# Antibody replacements at the surface of a DUF4258 protein

The site on this DUF4258 domain-containing protein from Chloroflexota spans a helix, a strand and neighbouring loops, where charged, polar and aliphatic side chains lie close together. An antibody Fv must cover this mixed surface while compensating the polar groups from which it displaces water.

Target sequence: MTRYTRHARSQMALRRISEAEVEEVLRRYHTHYKDRQDNDIYVGHPGGRRVKVVVAKHSEPPLIITAAD

Starting Fv: VH: QVQLVQSGAEVKKPGSSVKVSCKASGGSFSDYTYSWVRQAPGQGLEWMGGIFTLVGTVNYAQKFQGRVTITADESTSTAYMELSSLRSEDTAVYYCARGQPPLDFALAIWGQGTMVTVSS VL: DIQMTQSPSTLSASVGDRVTITCRASRDVFIELAWYQQKPGKAPKLLIYLAHTLQSGVPSRFSGSGSGTEFTLTISSLQPDDFATYYCQQGDSDSPNTFGGGTKVEIK

In silico complex, binder last:
């Protein structure tokens, strides 16, 4: 089950990104790369708008540390 | 780069209030959670609460609920912590701190601390 | 609130020793766990976050392990600069943050 940090939930609320949209990005992303700290970054377009999801490295189940549009 | 600069030491009487400031300089203030952590002489670290400055959302430790007020002023890049009904047990160093994006719980940047002494 | 129990409260060690400090959470905090070092008269310094990730500028002799409720900070070969007090801290999204009680590492 995907988990969310407090920072991730705050950013999602601010940007009106739902957990469902995050889950969709993790299933149907078009871009995946790693940041400087080796976290996984996924980008997709759930519902036709861009959503970027950052997943903590070595997290299983996934820990979402932020999301942005 | 960013520095958290706190207001100076204070001596207070029991029953009064103290308000400590924490100014972010040399970097941005917005979009961070600023936490307040205190440490009584010879004791451990105690998290008091924090504020997410973009939304103004505040979270307090249960122990301090009702006595602590945490605020932020975007225009001066300053976070504040006010503790009321002071007792001698509140004598401590009070730190402000914040995380680095994307993690706000992991406090990477700390102020220098503010000594608050509560005595008769 | 989540209680963080840290052990031992004090340990004596010599330069070159392998030092292990443990931290137990009263509930599952997954990997939302940080470790700090503090020297007298100074603010704490972040060492490790997300239970395992070394903060930039922290020597590689420091490492963290664990998930859920049990966590360990290890110093593989203690150096003179490492005599200090160490704290764990959880950042669970559903709870106020809390610190462990601290572990003082003293010269033997």
């Amino acid at each position: 089950m995907t988990r969310y940090t407090r920072h991730a939930r705050s950013q999602m609320a601010l940007r009106r990104i739902s957990e469902a949209e995050v889950e969709e990005v993790l299933r149907r992303y078009h871009t995946h790369y790693k940041d400087r700290q080796d976290n996984d970054i996924y980008v997709g377009h759930p519902g036709g708008r861009r959503v970027k999801v950052v997943v903590a490295k070595h997290s299983e189940p996934p820990l979402i540390i932020t999301a942005a549009d | 780069q960013v520095q958290l600069v706190q207001s100076g030491a204070e001596v207070k009487k029991p029953g009064s209030s103290v308000k400590v400031s924490c100014k972010a300089s040399g970097g941005s203030f917005s979009d961070y959670t600023y936490s307040w952590v205190r440490q009584a002489p010879g004791q451990g670290l105690e998290w008091m609460g924090g504020i997410f400055t973009l939304v103004g959302t505040v979270n307090y430790a249960q122990k301090f609920q009702g006595r602590v007020t945490i605020t932020a002023d975007e225009s001066t890049s300053t976070a504040y912590m006010e503790l009321s009904s002071l007792r001698s047990e509140d004598t401590a160093v009070y730190y402000c701190a914040r995380g680095q994006p994307p993690l706000d719980f992991a406090l990477a940047i700390w102020g220098q601390g503010t000594m608050v002494t509560v005595s008769s | 609130d989540i209680q963080m129990t840290q052990s031992p409260s004090t340990l004596s060690a010599s330069v070159g020793d392998r030092v292990t400090i443990t931290c137990r959470a009263s509930r599952d905090v997954f990997i939302e766990l940080a470790w700090y070092q503090q020297k007298p008269g100074k603010a704490p310094k972040l060492l490790i976050y997300l239970a395992h990730t070394l903060q930039s500028g922290v020597p590689s002799r420091f490492s963290g392990s664990g998930s859920g409720t049990e966590f360990t900070l290890t110093i593989s070969s203690l150096q003179p600069d490492d005599f200090a007090t160490y704290y764990c801290q959880q950042g669970d999204s559903d709870s106020p943050n809390t610190f462990g009680g601290g572990t003082k590492v003293e010269i033997k």

All structures and outcomes here come from prediction, not from measurement. Numbering is sequential along each chain, and antibody residues are marked heavy or light. Each variant is made from and compared with the best design so far, called the reference. The first reference is the starting Fv, which has no reliably modelled pose.

## Light p.Ser93Ala

This CDR-L3 replacement is predicted to bind better and becomes the reference. A defined complex emerges, with light Ala93 resting against target Thr5 and Arg6 and making a backbone hydrogen bond to Arg6. Losing the hydroxyl may make this position easier to bury, although there is no reliable earlier pose for comparison.

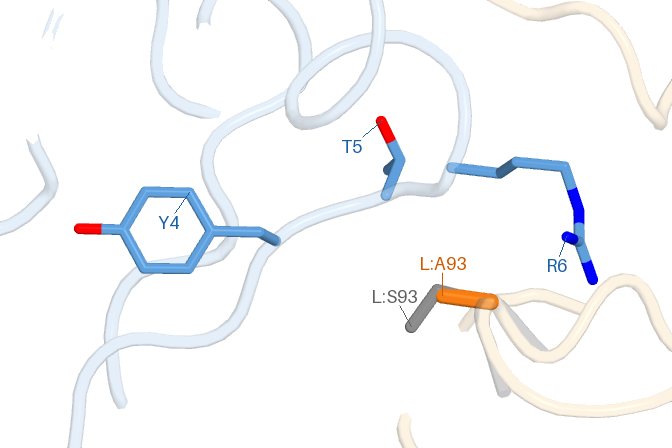
Light p.Ser93Ala beside target Tyr4, Thr5 and Arg6, with the old side chain gray, the new one orange and target residues blue. These views use one predicted model apiece and draw its polar contacts as dashes; only those that persist from model to model count as bonds in the text.

## Light p.Phe30Leu/p.Tyr49Phe/p.Ser95Ile

Computed binding goes down sharply, and the reference stands. Light Phe30 in CDR-L1 lies against target Arg3, Ser59, Glu60, Pro61 and Leu63, framework light Tyr49 grazes target Gln37, and light Ser95 in CDR-L3 has a backbone hydrogen bond to target Arg6. With a ring and two hydroxyls removed together, the pose becomes uncertain and no single cause can be assigned.

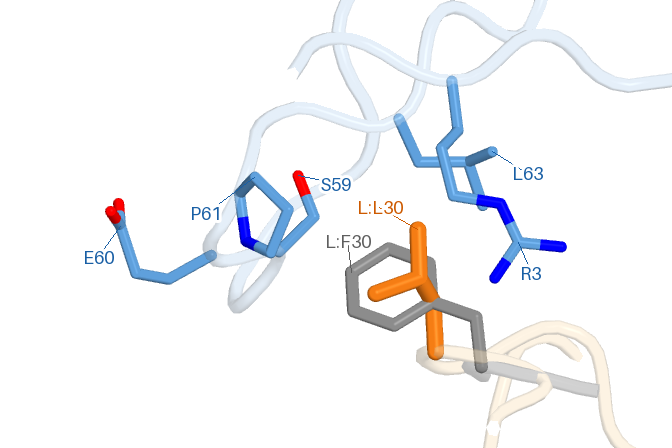
Light p.Phe30Leu with target Arg3, Ser59, Glu60, Pro61 and Leu63.

## Light p.Asp92Glu/p.Ser95Trp

The variant is expected to be a weaker binder and is set aside. Both original CDR-L3 residues make backbone hydrogen bonds to target Arg6, whereas the variant has no dependable pose. A longer acid and a bulky indole may disturb the loop shape that presents those bonds.

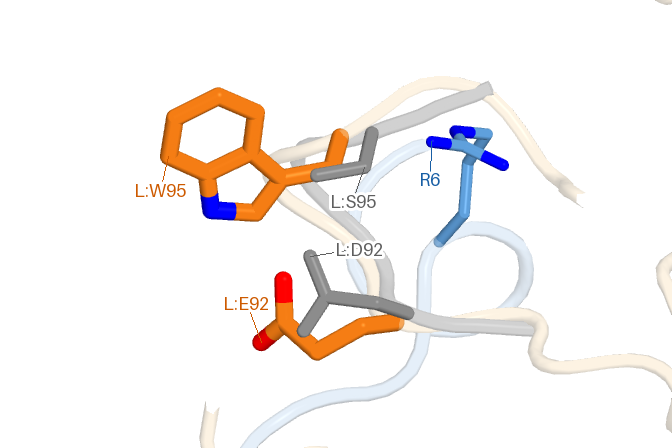
Light p.Asp92Glu/p.Ser95Trp near target Arg6.

## Heavy p.Pro102Glu with light p.Phe30Ser

The predicted effect is strongly positive, and both replacements enter the reference. In CDR-H3, heavy Pro102 packs against target Ile65 and Thr66, while heavy Glu102 meets the helical target His7. Light Ser30 gives up the broad contact of the ring and only brushes target Arg3 and Leu63.

Elsewhere, heavy Asp104 gains packing and a salt bridge with target Arg6, light Asp28 gains a backbone hydrogen bond to target Arg3, and light Thr53 leaves target Lys57. Removing a rigid proline and a large ring may let the loops settle into these polar pairings, but neither replacement is isolated.

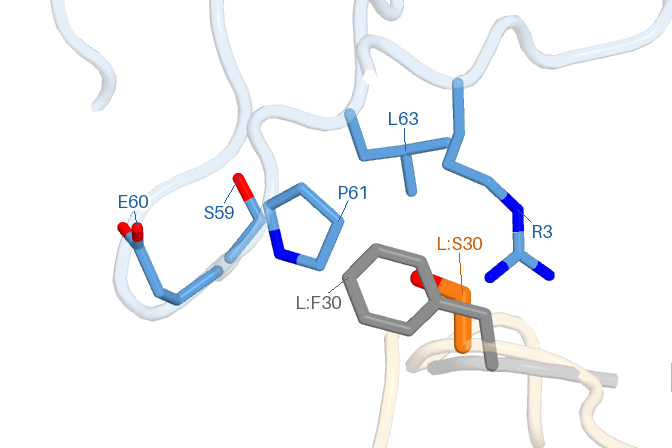
Light p.Phe30Ser with target Arg3, Ser59, Glu60, Pro61 and Leu63.

## Light p.Ala93Val

Alone, this replacement is predicted to bind much worse, so alanine stays. Light Ala93 sits against target Thr5 and Arg6, with a backbone hydrogen bond to the latter, and valine leaves no trustworthy pose. Its branched side chain probably fits poorly so close to the start of the target helix.

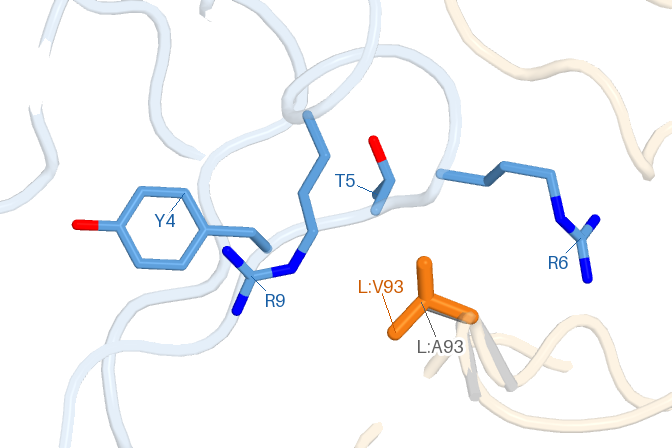
Light p.Ala93Val beside target Tyr4, Thr5, Arg6 and Arg9.

## Heavy p.Glu102Asp with light p.Ser30Phe/p.Ala93Ser

Computed binding goes down, leaving the reference unchanged. Heavy Asp102 keeps the packing on target His7 and adds a hydrogen bond to it and contact with target Thr66. Light Phe30 covers target Arg3, Glu60, Pro61 and Leu63, light Ser93 keeps alanine's contacts, and light Thr53 returns to target Lys57. However, light Asp28 loses its backbone hydrogen bond to target Arg3. That loss may matter, and the added packing evidently does not ensure a better prediction.

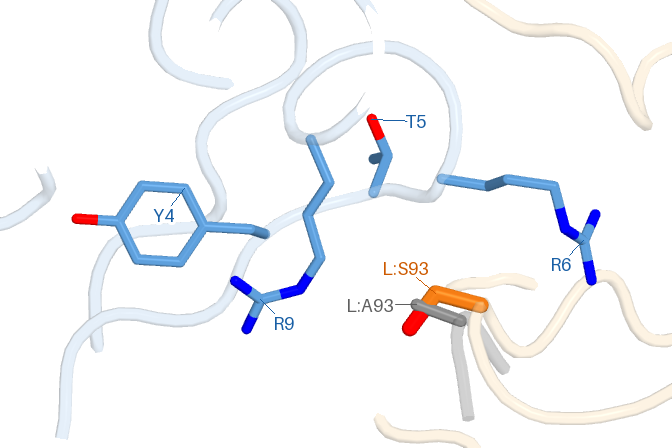
Light p.Ala93Ser beside target Tyr4, Thr5, Arg6 and Arg9.

## Heavy p.Glu102Tyr with light p.Ala93Ser

This pair is predicted to bind worse and is not retained. Heavy Tyr102 rests on target Thr66 in place of His7. Light Ser93 preserves the contacts with target Thr5 and Arg6 and adds a hydrogen bond to the backbone of target Tyr4. The cost may lie in losing the acid beside the histidine or in burying a hydroxyl, which the preceding variant also does.

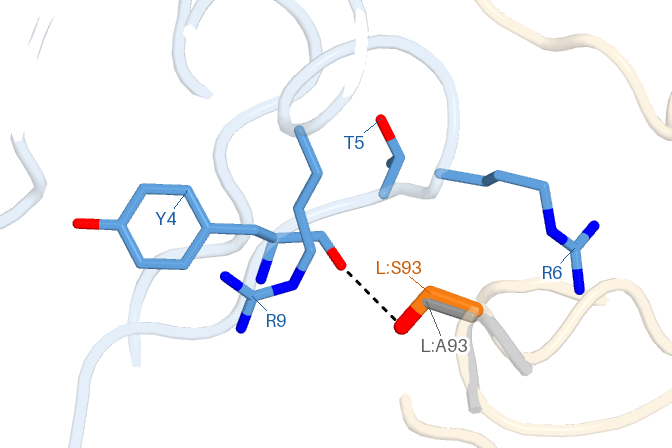
Light p.Ala93Ser with target Tyr4, Thr5, Arg6 and Arg9.

## Light p.Ile31Asn/p.Ala93Glu/p.Ser95Glu

The predicted effect is strongly negative, and the reference is kept. Light Ile31 in CDR-L1 packs on target Ser59 and Leu63, while light Ala93 and Ser95 make backbone hydrogen bonds to target Arg6. The variant cannot be placed with confidence. Although acids might seem suited to nearby arginines, these glutamates may crowd the loop, and asparagine removes a hydrophobic contact.

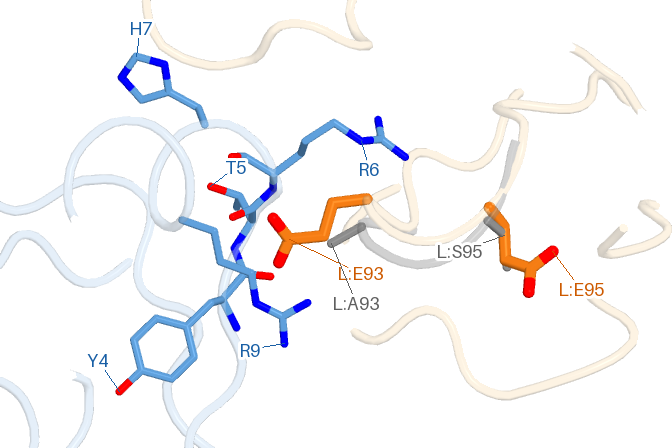
Light p.Ala93Glu/p.Ser95Glu laid onto the earlier design's pose, with target Tyr4, Thr5, Arg6, His7 and Arg9.

## Light p.Ile31Leu/p.Glu32Leu/p.Asn97Asp

Computed binding goes up, and all three replacements are carried forward. In CDR-L3, light Asn97 only skims target Arg6, whereas light Asp97 forms a salt bridge with it. Light Leu31 keeps target Ser59 but releases Leu63. Light Leu32 packs on target Leu63, as the glutamate did, without reaching Thr5.

Heavy Glu102 also gains target Ile65 and light His52 gains target Lys57, while light Ala93 loses its backbone hydrogen bond. Moving negative charge from beside a leucine to beside an arginine is a plausible explanation for the combined gain.

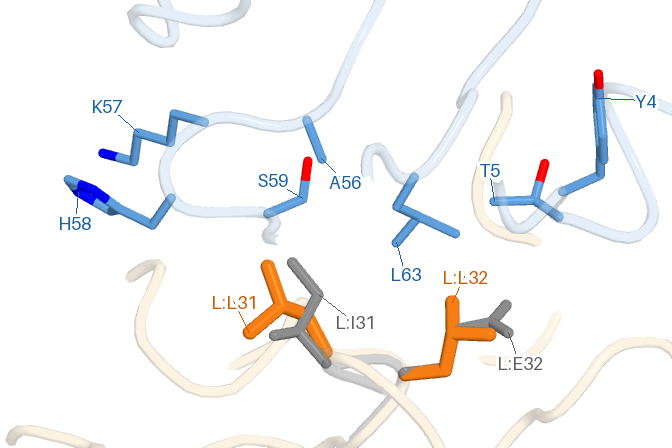
Light p.Ile31Leu/p.Glu32Leu with target Tyr4, Thr5, Ala56, Lys57, His58, Ser59 and Leu63.

## Heavy p.Phe52Tyr/p.Leu103Pro with light p.Leu32Arg

A much weaker binder is expected, and the variant is dropped. In the reference, heavy Phe52 in CDR-H2 meets target Ser10, heavy Leu103 grazes target Thr5, and light Leu32 lies on target Leu63. No reliable pose remains. Arginine brings positive charge to a hydrophobic contact on a basic surface, and proline may distort CDR-H3, so either could contribute.

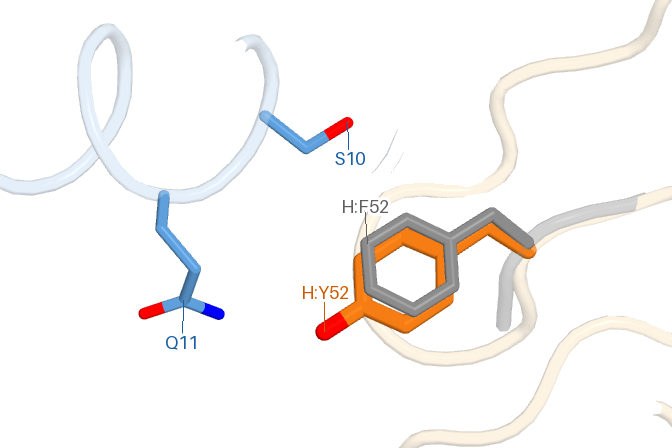
Heavy p.Phe52Tyr laid onto the earlier design's pose, with target Ser10 and Gln11.

## Heavy p.Leu103Arg with light p.Ala93Val

Computed binding falls steeply, and neither replacement is kept. This time light Val93 is modelled in place, adding target Arg9 to the Thr5 and Arg6 contacts. Heavy Arg103 loses leucine's slight touch on target Thr5 and finds no stable partner.

CDR-H3 rearranges: heavy Pro101 meets target His7, and heavy Asp104 reaches target Thr5 and the Arg6 backbone. However, heavy Asp104 loses its salt bridge, and heavy Glu102 leaves target His7 and Ile65. Valine's bulk, arginine's charge or both may displace these acids.

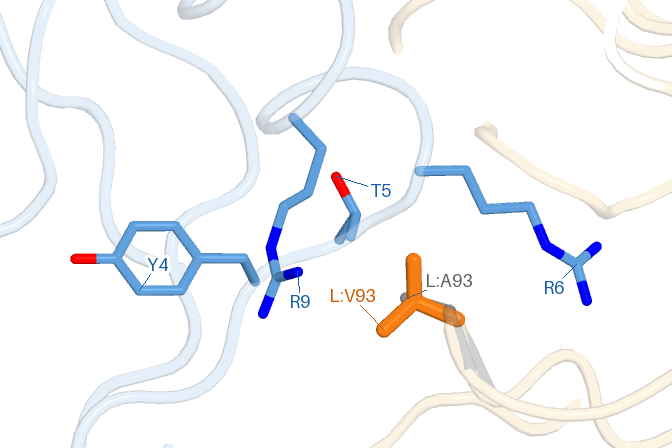
Light p.Ala93Val with target Tyr4, Thr5, Arg6 and Arg9.

## Heavy p.Phe52Thr/p.Val58Thr with light p.His52Arg

The variant is predicted to bind better and becomes the reference. Heavy Thr52 gives up the phenylalanine's contact with target Ser10, and heavy position 58, also in CDR-H2, has no persistent contact before or after. In CDR-L2, light His52 packs on target Lys57 and His58, whereas light Arg52 only brushes His58. These contacts do not explain the improvement.

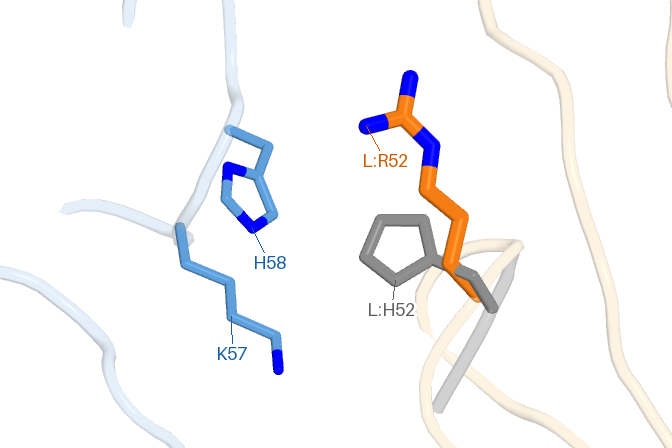
Light p.His52Arg near target Lys57 and His58.

## Heavy p.Phe105Arg with light p.Leu32Tyr/p.Asp94Tyr

Here the predicted effect is large and negative, so the reference holds. Heavy Phe105 in CDR-H3 lightly touches target Arg6, light Leu32 packs on target Leu63, and light Asp94 in CDR-L3 forms a salt bridge with target Arg9. The variant has no convincing pose. It removes that acid, puts a cation near an arginine and enlarges a packing residue, any of which could be costly.

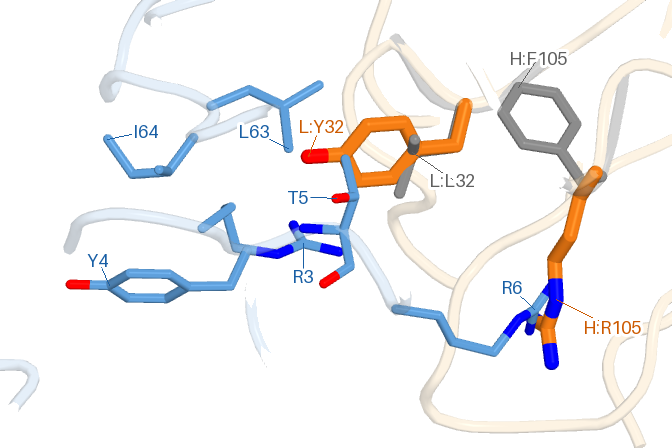
Light p.Leu32Tyr and heavy p.Phe105Arg laid onto the earlier design's pose, with target Arg3, Tyr4, Thr5, Arg6, Leu63 and Ile64.

## Heavy p.Asp104Asn with light p.Ser30Thr/p.Leu32Glu

This combination is predicted to bind far worse and is discarded. Heavy Asp104 pairs with target Arg6, light Ser30 packs on target Arg3, and light Leu32 covers target Leu63. After the replacements, placement is unreliable. Asparagine cannot sustain the salt bridge, a likely cost, while glutamate at light position 32 was compatible with a pose in earlier references.

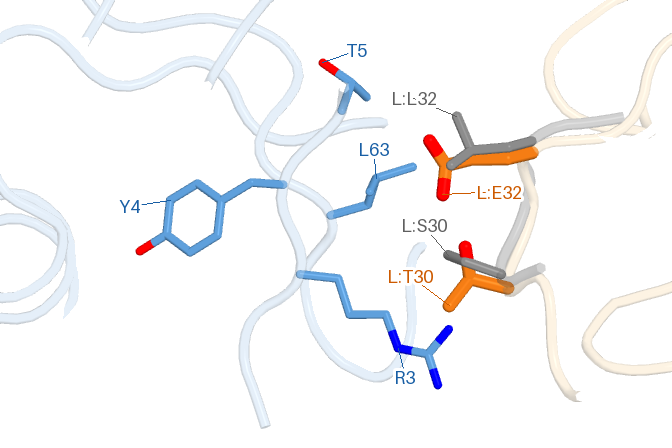
Light p.Leu32Glu/p.Ser30Thr with target Arg3, Tyr4, Thr5 and Leu63.

## Heavy p.Thr33Val

Computed binding is essentially unchanged, and the reference keeps threonine. Neither side chain at this CDR-H1 position makes lasting contact with the target, consistent with little effect from exchanging a hydroxyl for a methyl group.

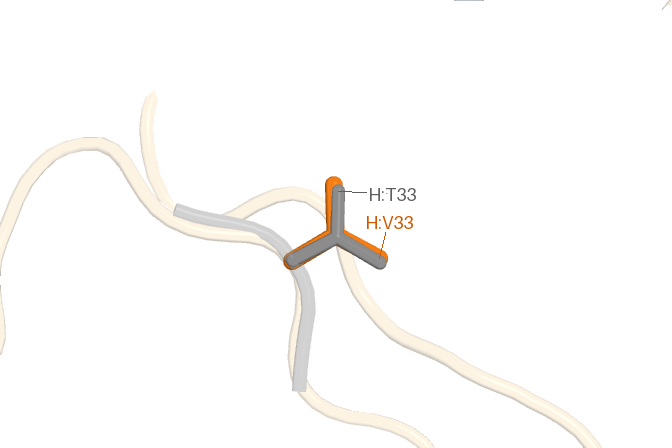
Heavy p.Thr33Val, with no target residue close enough to be drawn.

## Heavy p.Asp104Asn with light p.Leu32Ile/p.Asp97Ala

The variant is expected to be a far weaker binder and is not adopted. Heavy Asp104 and light Asp97 both form salt bridges with target Arg6, and neutralising them accompanies the loss of a dependable pose. This suggests that the arginine needs its acidic partners, although isoleucine may also fit target Leu63 differently from light Leu32.

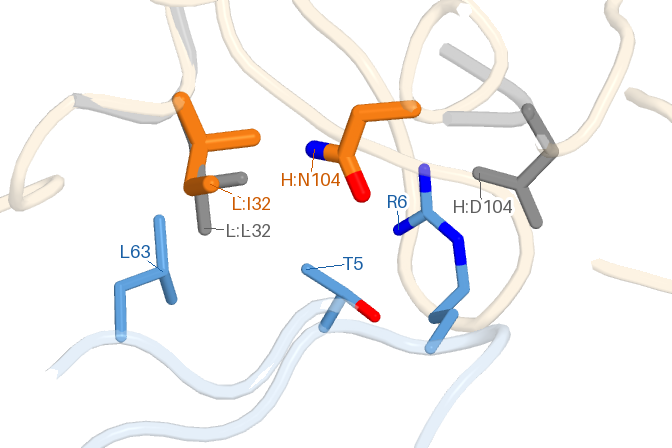
Heavy p.Asp104Asn and light p.Leu32Ile laid onto the earlier design's pose, with target Thr5, Arg6 and Leu63.

## The resulting design and what the target favors

The best design carries heavy p.Phe52Thr/p.Val58Thr/p.Pro102Glu and light p.Phe30Ser/p.Ile31Leu/p.Glu32Leu/p.His52Arg/p.Ser93Ala/p.Asn97Asp. It is predicted to bind far better than the start, with a confidently modelled interface.

Final Fv: VH: QVQLVQSGAEVKKPGSSVKVSCKASGGSFSDYTYSWVRQAPGQGLEWMGGITTLVGTTNYAQKFQGRVTITADESTSTAYMELSSLRSEDTAVYYCARGQPELDFALAIWGQGTMVTVSS VL: DIQMTQSPSTLSASVGDRVTITCRASRDVSLLLAWYQQKPGKAPKLLIYLARTLQSGVPSRFSGSGSGTEFTLTISSLQPDDFATYYCQQGDADSPDTFGGGTKVEIK

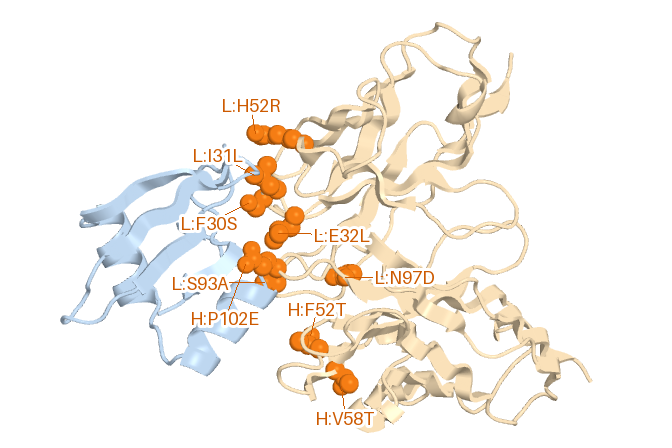
The whole final complex, with the target pale blue, the binder pale orange and side chains that differ from the start as orange spheres.

The predictions favor well-placed aspartates around the target's arginines. Heavy Asp104 and light Asp97 pair with target Arg6, light Asp94 with target Arg9, and light Asp28 and Asp92 with target Arg3. Backbone hydrogen bonds from light Asp28 to target Arg3 and from light Asp92 to target Arg6 reinforce this arrangement.

Between the charges, modest side chains are favored: light Ala93 against target Thr5 and Arg6, light Ser30 against target Arg3, and light Leu31 and Leu32 against target Ser59 and Leu63, respectively. Heavy Glu102 spans target His7, Ile65 and Thr66. Only the alanine is supported by isolated replacements, so the other preferences are inferred from combinations.

The predictions argue against enlarging light position 93, neutralising the aspartates that pair with arginines, and introducing arginine at heavy positions 103 and 105 or light position 32. Extra acids or extra packing are not favored in themselves, and appear useful only where the loops can accommodate them without losing their polar pairings.